# Substitutions in an antibody Fv directed at a DUF3861 protein

## The starting complex

The starting design was an antibody Fv modelled against a DUF3861 domain-containing protein from Rheinheimera sp.

Target: MQHHYRVQLQKLDDSAAVLQFDCQNHDDIFAILARSQGKLKLTETEHQALIVGLKLFSEVMMQHRKEELFKEFQPHFKQFIGHLKRTVRGSGPEVSE

Starting design: VH: QVQLRESGPGLVKPSQTLSLTCTVSGDSITNKKYAWNWIRQRPGRGLEWIGYIFSYGITNYNPSLRSRIAISLETAKNQLSLRLSSVSAADTAIYYCARTRGYLISGQVHLAIDFWGQGTLVTVSS VL: DIQMTQSPSSLSASVGDRVTITCRASHNISSSLNWYQQKPGKAPKLLIYAADNLQSGVPSRFSGSGSRTDFTLTISSLQPEDFAAYYCQQGLLFPWTFGQGTRLEIK

Computed backbone of the complex, before any changes:
Amino acid sequence: MQHHYRVQLQKLDDSAAVLQFDCQNHDDIFAILARSQGKLKLTETEHQALIVGLKLFSEVMMQHRKEELFKEFQPHFKQFIGHLKRTVRGSGPEVSE
Amino acid sequence: QVQLRESGPGLVKPSQTLSLTCTVSGDSITNKKYAWNWIRQRPGRGLEWIGYIFSYGITNYNPSLRSRIAISLETAKNQLSLRLSSVSAADTAIYYCARTRGYLISGQVHLAIDFWGQGTLVTVSS
Amino acid sequence: DIQMTQSPSSLSASVGDRVTITCRASHNISSSLNWYQQKPGKAPKLLIYAADNLQSGVPSRFSGSGSRTDFTLTISSLQPEDFAAYYCQQGLLFPWTFGQGTRLEIK
């Protein structure tokens, strides 16, 4: 199932620096944010930046995984994601940050 | 005070490419505070935003025109340009270039078009 | 795309009248709503930004209000130079879109 997103990056100053693009992801990123909330030793904004950044990056990498830019990094990314998932599961509701 | 002036041919034949230039004075088009727009107004109709470009060369285009638009900066002349390909009579309009700035209010940024050029009429006719 | 609908499409009024023009967005645009004035044969001019902020150099008889989807431009005491077309515009999401305009005429 493809989820469709609109991403807007806006600089928080008095400039007109805005980028908008549409993208797809096979994951519901909001569901992932909810499941992982409070499970990492991160601030709320760090957690949001990490999860959103990972999902946007991984979707692009997955579509190009055989290409020179990505092919040698993919095993390392898989290891990191595995560690992240274990940390989220192992943290449970009672783990203090 | 910033001033914008559009220039280009007033008459373009169908299927050709419309090319316009906007000359900016009183400010630099590389000023990181601003984005530079093209907007058109077709006869008897309202305003239609075509797209904008800011100092890094990053563009945002109206999807209805995206396949036919190119907006670019010509920094040596302090100019921006619009190229609209494969024109038809439906592209007859007054074309404006315009400046956008941001306003940071209570932690939110609001964009507005604070200065407009005088406009130039482009007629598409065989 | 976010549709912007203005009401009324045209309006006749006399000098000294209080005039109200409304603008409705099809989606919540928070306060990202701008108003422009366009006199015949001239380029548009920014009046109000971010729903209710008066642009520098614009007379204080102009004011804006509203949020989310419903917005209002008010001219408290109409002057001869105010007979023009007025456009609202949402600046939240690309493509930026304008209302169809309101033509304000001499009664």

All structures and binding outcomes were computed, and none was measured. Numbering is sequential along each chain. Binder residues are labelled heavy or light, and unlabelled residues belong to the target.

The Fv sat on the target loop from K11 to A17 and its flanking strands. Heavy K33 formed a salt bridge with D14, heavy Y52 hydrogen-bonded to the A16 backbone, and CDR-H3 lay against Q10, L12, D13, A16 and V18. Light L92 and light F94 met the strands at Q8, V18 and Q20.

## The heavy chain around the target loop

Heavy F54->N with heavy V109->N was predicted to be favorable, and this variant became the current lead. Heavy V109 had rested against Q10 and L12, whereas asparagine hydrogen-bonded to the backbone of K11, D13 and S15 and, through its own backbone, to Q10. An amide suits a loop with exposed peptide groups. Heavy N54 largely gave up the phenylalanine's packing on A17 and V18, while heavy Y56 settled against A17. Neither substitution was tested alone.

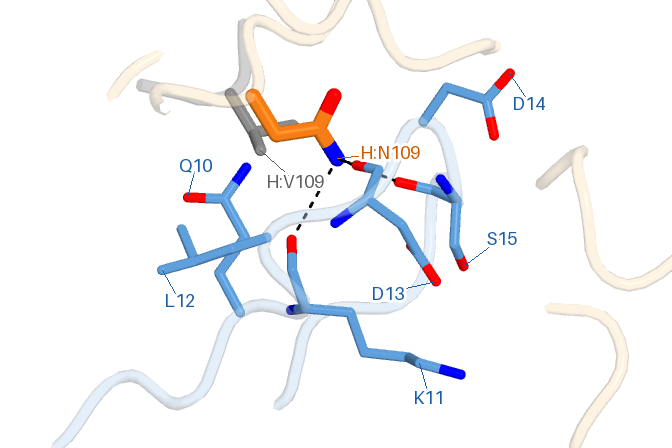
Heavy V109->N beside target Q10 to S15, with the old side chain gray, the new one orange and target residues blue. Dashes in these pictures mark polar contacts in a single prediction; the discussion ignores those that don't recur across predictions.

The variant with heavy L104->K and heavy N109->T was predicted to bind worse and was dropped. Heavy L104 had lain against D13, and the shorter threonine may have been unable to reach the loop backbone as heavy N109 did. No reliable pose emerged to check this.

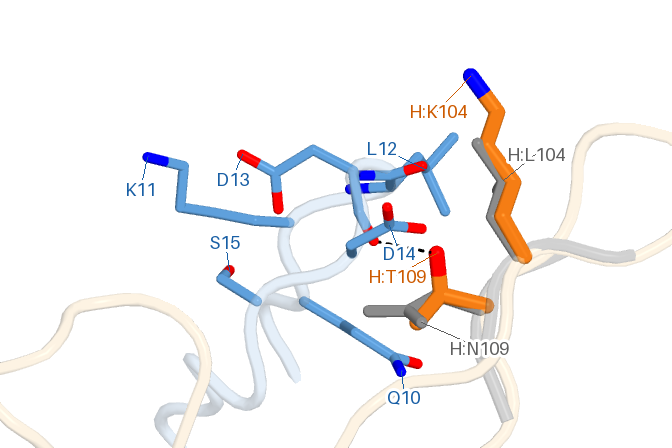
Heavy L104->K and heavy N109->T beside target Q10 to S15.

With heavy K32->D, heavy Y34->F and heavy L104->K, predicted binding strength grew, and all three were carried forward. Heavy D32 kept the backbone bond to S15, added another to A16, and formed a salt bridge with K11, replacing a like charge with an opposite one. Heavy K104 turned simple packing on D13 into a salt bridge, and its backbone bonded to D14. Heavy position 34 only grazed A16 with either ring. Charge matching was the likely benefit, which suggested that threonine had caused the preceding loss.

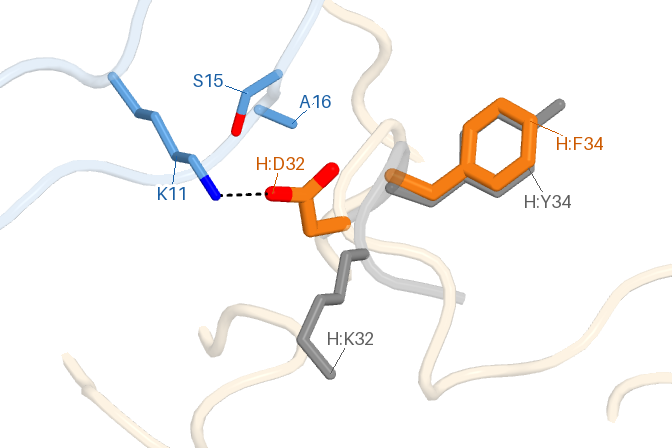
Heavy K32->D and heavy Y34->F with target K11, S15 and A16.

## CDR-H2, CDR-H3 and CDR-L3 along the loop and strands

For heavy Y52->Q, heavy N54->I and heavy R101->P, predicted binding was down, and the current lead stayed. Glutamine lost the tyrosine's hydrogen bonds to the A16 and V18 backbone, probably for lack of reach. Isoleucine still touched A17 but had no polar group for V18. Heavy position 101 remained peripheral.

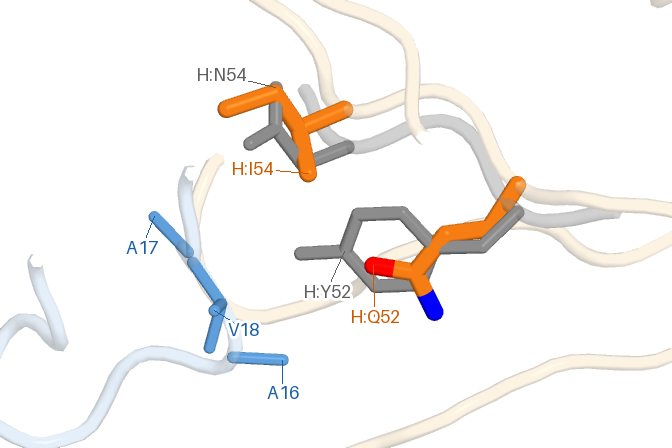
Heavy Y52->Q and heavy N54->I with target A16, A17 and V18.

Heavy Y103->V with light F94->A was a large predicted setback and was discarded. Light F94 had covered V18 and Q20, a surface alanine is too small to fill, whereas heavy Y103 had only brushed D14. Loss of the light-chain ring was the likelier cause, although the variant gave no dependable pose.

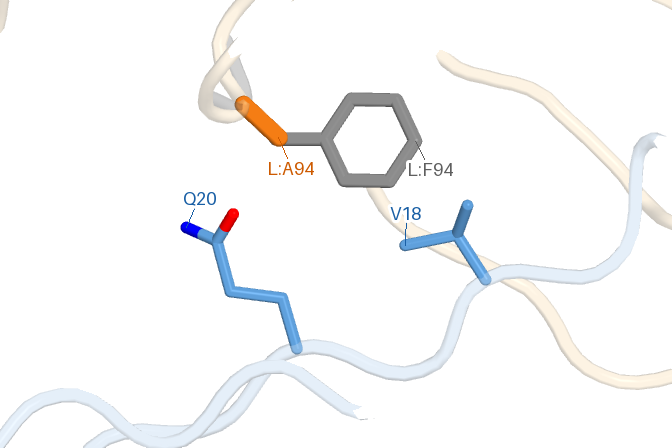
Light F94->A with target V18 and Q20.

Once heavy T100->F and heavy N109->L were introduced, expected affinity was lower, and neither was kept. Leucine lay against Q10 and L12 without the asparagine's hydrogen bonds, and the salt bridge from heavy K104 to D13 disappeared. Heavy F100 added bulk but, like threonine, scarcely reached A16.

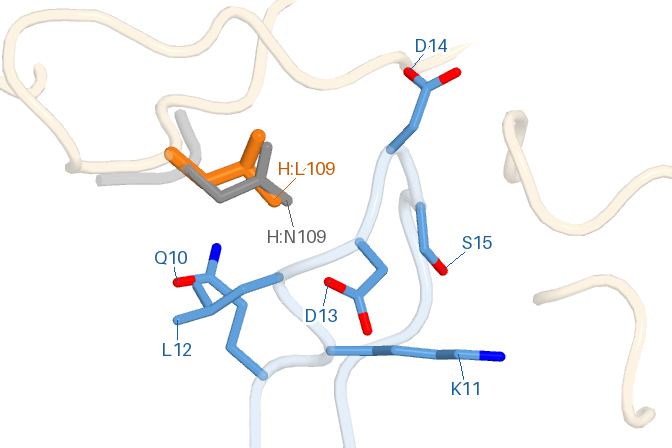
Heavy N109->L beside target Q10 to S15.

Heavy N109->P, heavy A112->S and light G91->S together had essentially no predicted effect and were not adopted. Neither serine site made steady target contact. Proline packed like leucine, and the same hydrogen bonds and D13 salt bridge were lost, so these were not indispensable. Proline may have compensated by stiffening CDR-H3, but the contacts did not explain the difference.

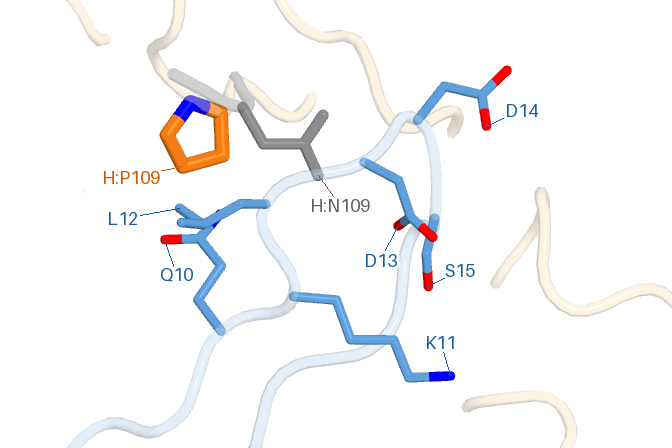
Heavy N109->P beside target Q10 to S15.

The variant with heavy F34->Y, heavy I58->F and heavy G102->D bound worse in the model and was set aside. Heavy positions 34 and 58 kept their contacts with A16 and L19, respectively. Aspartate put a side chain and a negative charge near an already acidic loop, and heavy N109 lost its bonds to Q10 and K11, consistent with crowding.

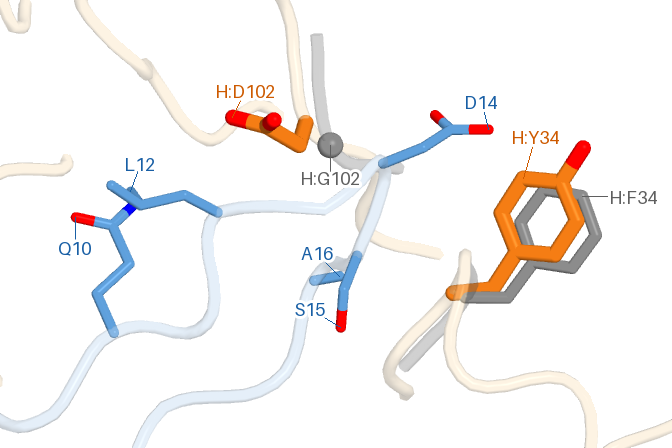
Heavy G102->D and heavy F34->Y with target Q10, L12 and D14 to A16.

## CDR-H1 at K11 and neighboring contacts

With heavy D32->L and heavy N60->Q, predicted binding strength shrank, leaving the current lead in place. Leucine kept the backbone bond to S15 but lost the one to A16 and could not pair with K11. Glutamine preserved the asparagine's bond to the Q20 backbone and added packing, so the missing charge was the more plausible cause.

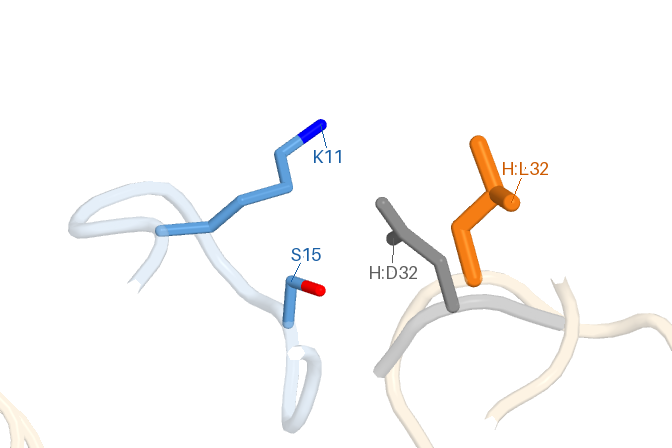
Heavy D32->L with target K11 and S15.

For heavy D32->M, heavy K33->Y and heavy F34->Y, predicted binding was sharply down, and the variant was dropped. It removed both the acid facing K11 and a lysine lying loosely beside D14. Poorer charge matching was possible, but the pose was too uncertain to show new contacts.

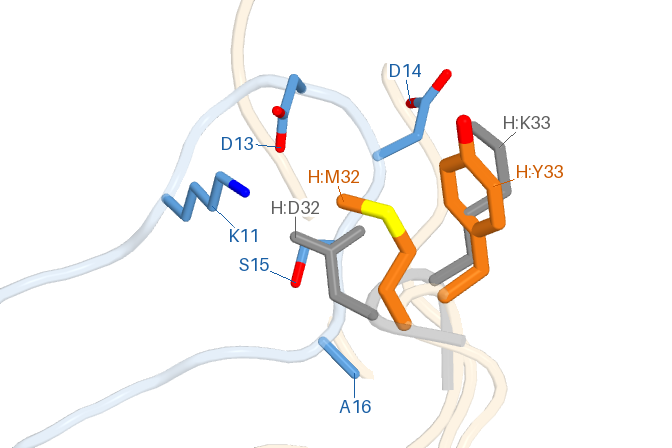
Heavy D32->M and heavy K33->Y with target K11 and D13 to A16.

Heavy D32->N, heavy N54->Q and heavy G102->R amounted to a major predicted setback and were rejected. Heavy N32 retained the backbone bonds but not the K11 salt bridge, and heavy Q54 reproduced its predecessor's contacts. Arginine gained a salt bridge with D14, yet heavy K104 lost D13 and heavy N109 lost its bonds to Q10 and S15. Its bulk may have displaced these neighbors.

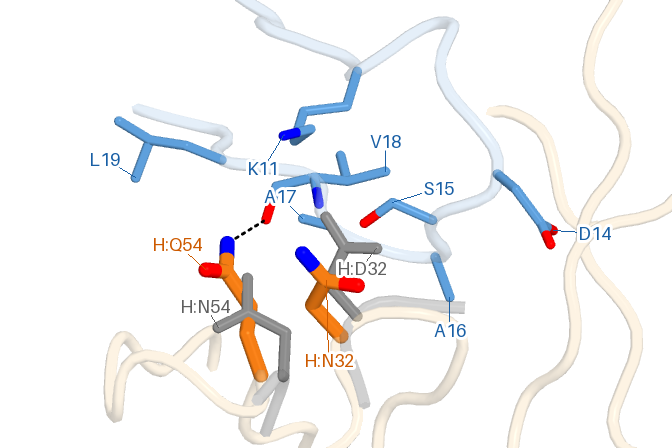
Heavy D32->N and heavy N54->Q with target K11 and D14 to L19.

## The strand from V18 to Q20

With heavy N60->H and heavy L111->N in the sequence, expected affinity was about unchanged, as was the current lead. Histidine extended the backbone bonding from Q20 to V18 and lay against L19 and Q20. Heavy N111 gave up the leucine's packing on A16, and heavy N54 lost its V18 bond. Gains and losses may have cancelled.

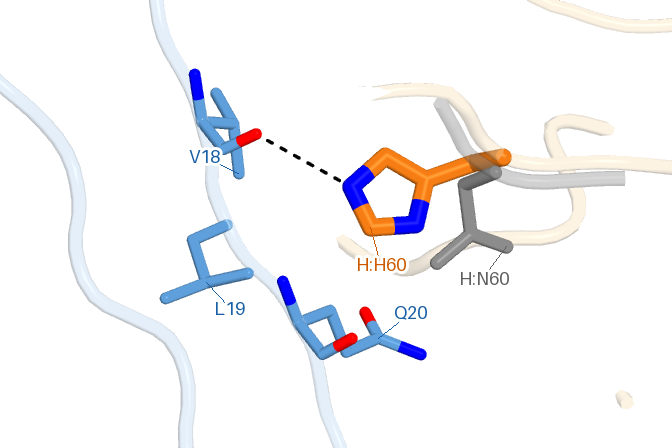
Heavy N60->H with target V18, L19 and Q20.

Heavy Y52->F with light L93->N was predicted to be strongly unfavorable and was discarded. Phenylalanine rested on V18 but lacked the hydroxyl that had bonded to the A16 and V18 backbone. Light position 93 remained marginal to R6, Q8 and Q20. Together with the earlier glutamine variant, this pointed to a hydroxyl held in place by a ring.

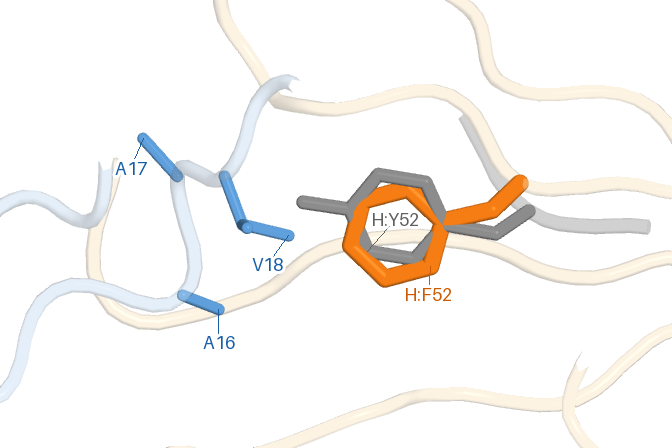
Heavy Y52->F with target A16, A17 and V18.

## The loop flanks and CDR-L3

The variant with heavy D32->Y and light L92->V was predicted to bind less well and was not kept. Valine preserved the bond to Q8, which needs only the binder's backbone. Tyrosine kept the S15 bond but lost K11 and A16, again implicating the missing acid.

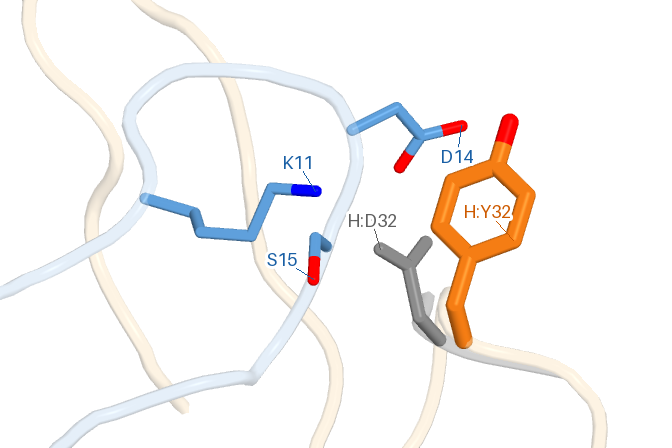
Heavy D32->Y with target K11, D14 and S15.

With heavy D32->G and heavy K33->A, predicted binding strength shrank markedly, and the current lead stood. Glycine kept the backbone bonds to S15 and A16, but the salt bridges to K11 and, from heavy K104, to D13 vanished. Heavy position 33 made little contact either way, although its charge may have helped near D14.

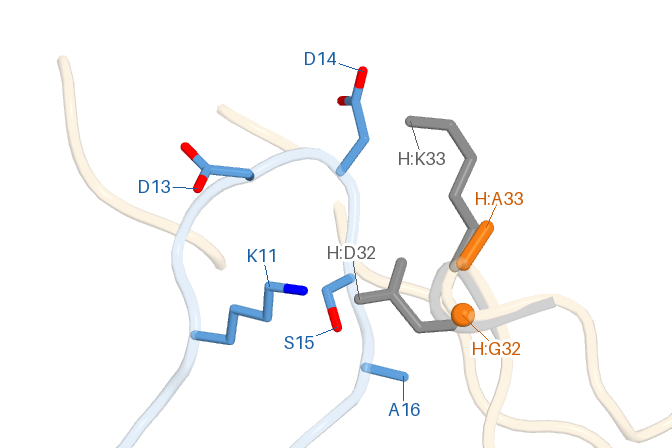
Heavy D32->G and heavy K33->A with target K11 and D13 to A16.

For heavy G102->L with light L93->F, predicted binding was far down, and both were dropped. Light F93 stayed peripheral. Leucine pressed against D14, S15 and A16, while heavy N109 lost its Q10 bond and heavy K104 its salt bridge. Acidic, basic and nonpolar replacements for this glycine had all accompanied losses, suggesting limited room.

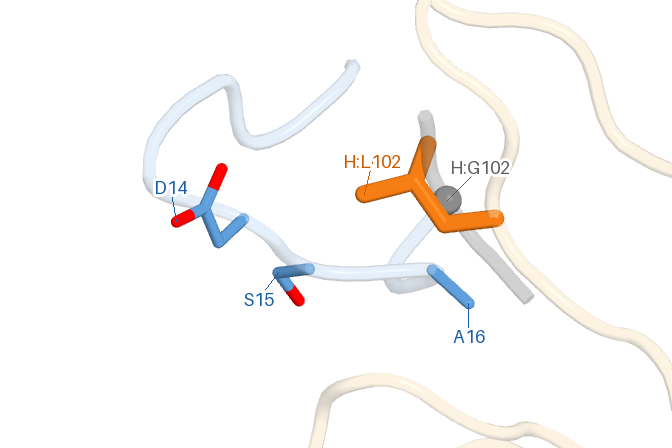
Heavy G102->L with target D14, S15 and A16.

## CDR-H2 beside L19 and Q20

Heavy I58->T with heavy N60->S was a neutral change in the model and was not adopted. Threonine lay against L19 as isoleucine had. The shorter serine lost the bond to the Q20 backbone, which therefore appeared dispensable.

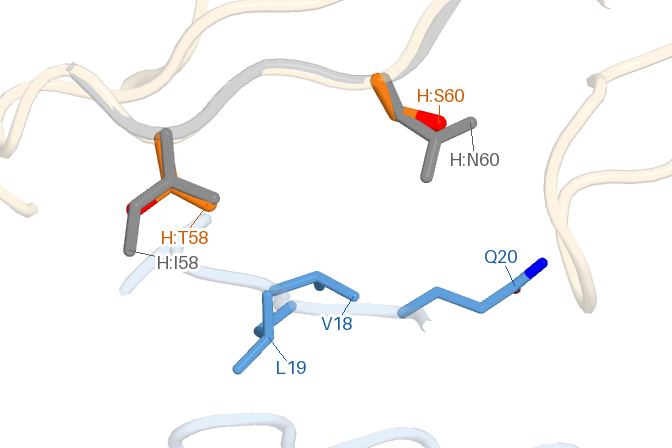
Heavy I58->T and heavy N60->S with target V18, L19 and Q20.

Once heavy N60->D and heavy Y103->K were introduced, expected affinity was higher, and the variant became the current lead. Aspartate gave up the Q20 bond, and lysine, like tyrosine, only brushed D14. The contacts did not explain the gain, although longer-range attraction between lysine and the acidic loop was possible.

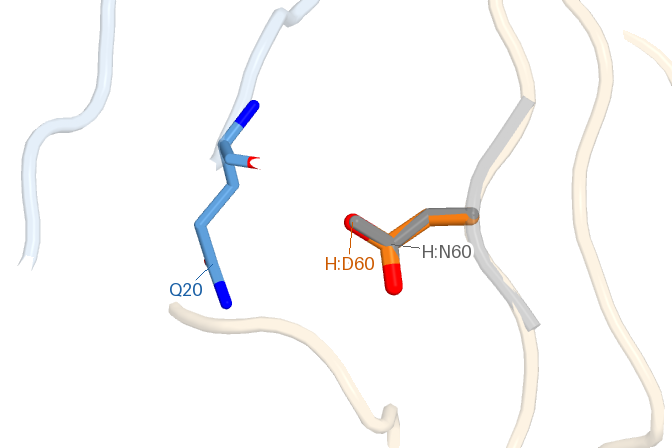
Heavy N60->D with target Q20.

## The final complex

That last variant was the best overall, with predicted binding far better than at the start and a moderately confident interface. It carried heavy K32->D, Y34->F, F54->N, N60->D, Y103->K, L104->K and V109->N, with the light chain unchanged.

Final design: VH: QVQLRESGPGLVKPSQTLSLTCTVSGDSITNDKFAWNWIRQRPGRGLEWIGYINSYGITDYNPSLRSRIAISLETAKNQLSLRLSSVSAADTAIYYCARTRGKKISGQNHLAIDFWGQGTLVTVSS VL: DIQMTQSPSSLSASVGDRVTITCRASHNISSSLNWYQQKPGKAPKLLIYAADNLQSGVPSRFSGSGSRTDFTLTISSLQPEDFAAYYCQQGLLFPWTFGQGTRLEIK

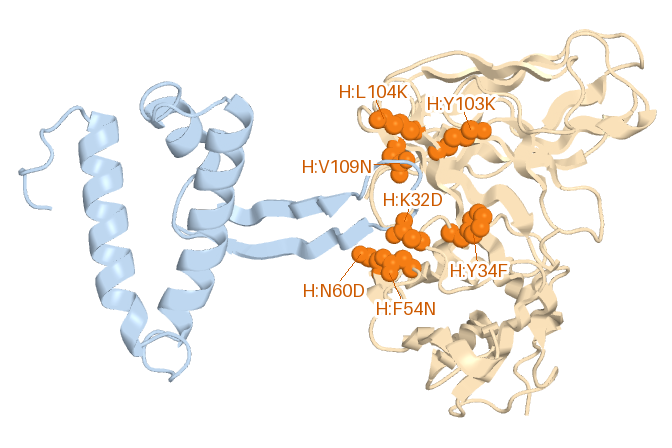
The whole final complex, with the target pale blue, the binder pale orange and side chains that differ from the start as orange spheres.

Because substitutions were made in groups, preferences at single positions remained inferences. The predictions favored charge matching across the target loop, with aspartate at heavy 32 facing K11 and lysine at heavy 104 facing D13. They also favored polar groups that reached the target backbone: tyrosine at heavy 52 for A16 and V18, and asparagine at heavy 109 for the loop, although proline was tolerated there. The ring of light F94 on V18 and Q20 appeared worth keeping, while heavy 58 and 60 accepted some variety.

The changes to avoid, according to the predictions, were removing the acid at heavy 32, removing the hydroxyl at heavy 52, shrinking light F94, and adding a bulky or charged side chain at heavy G102, even one that made new contacts.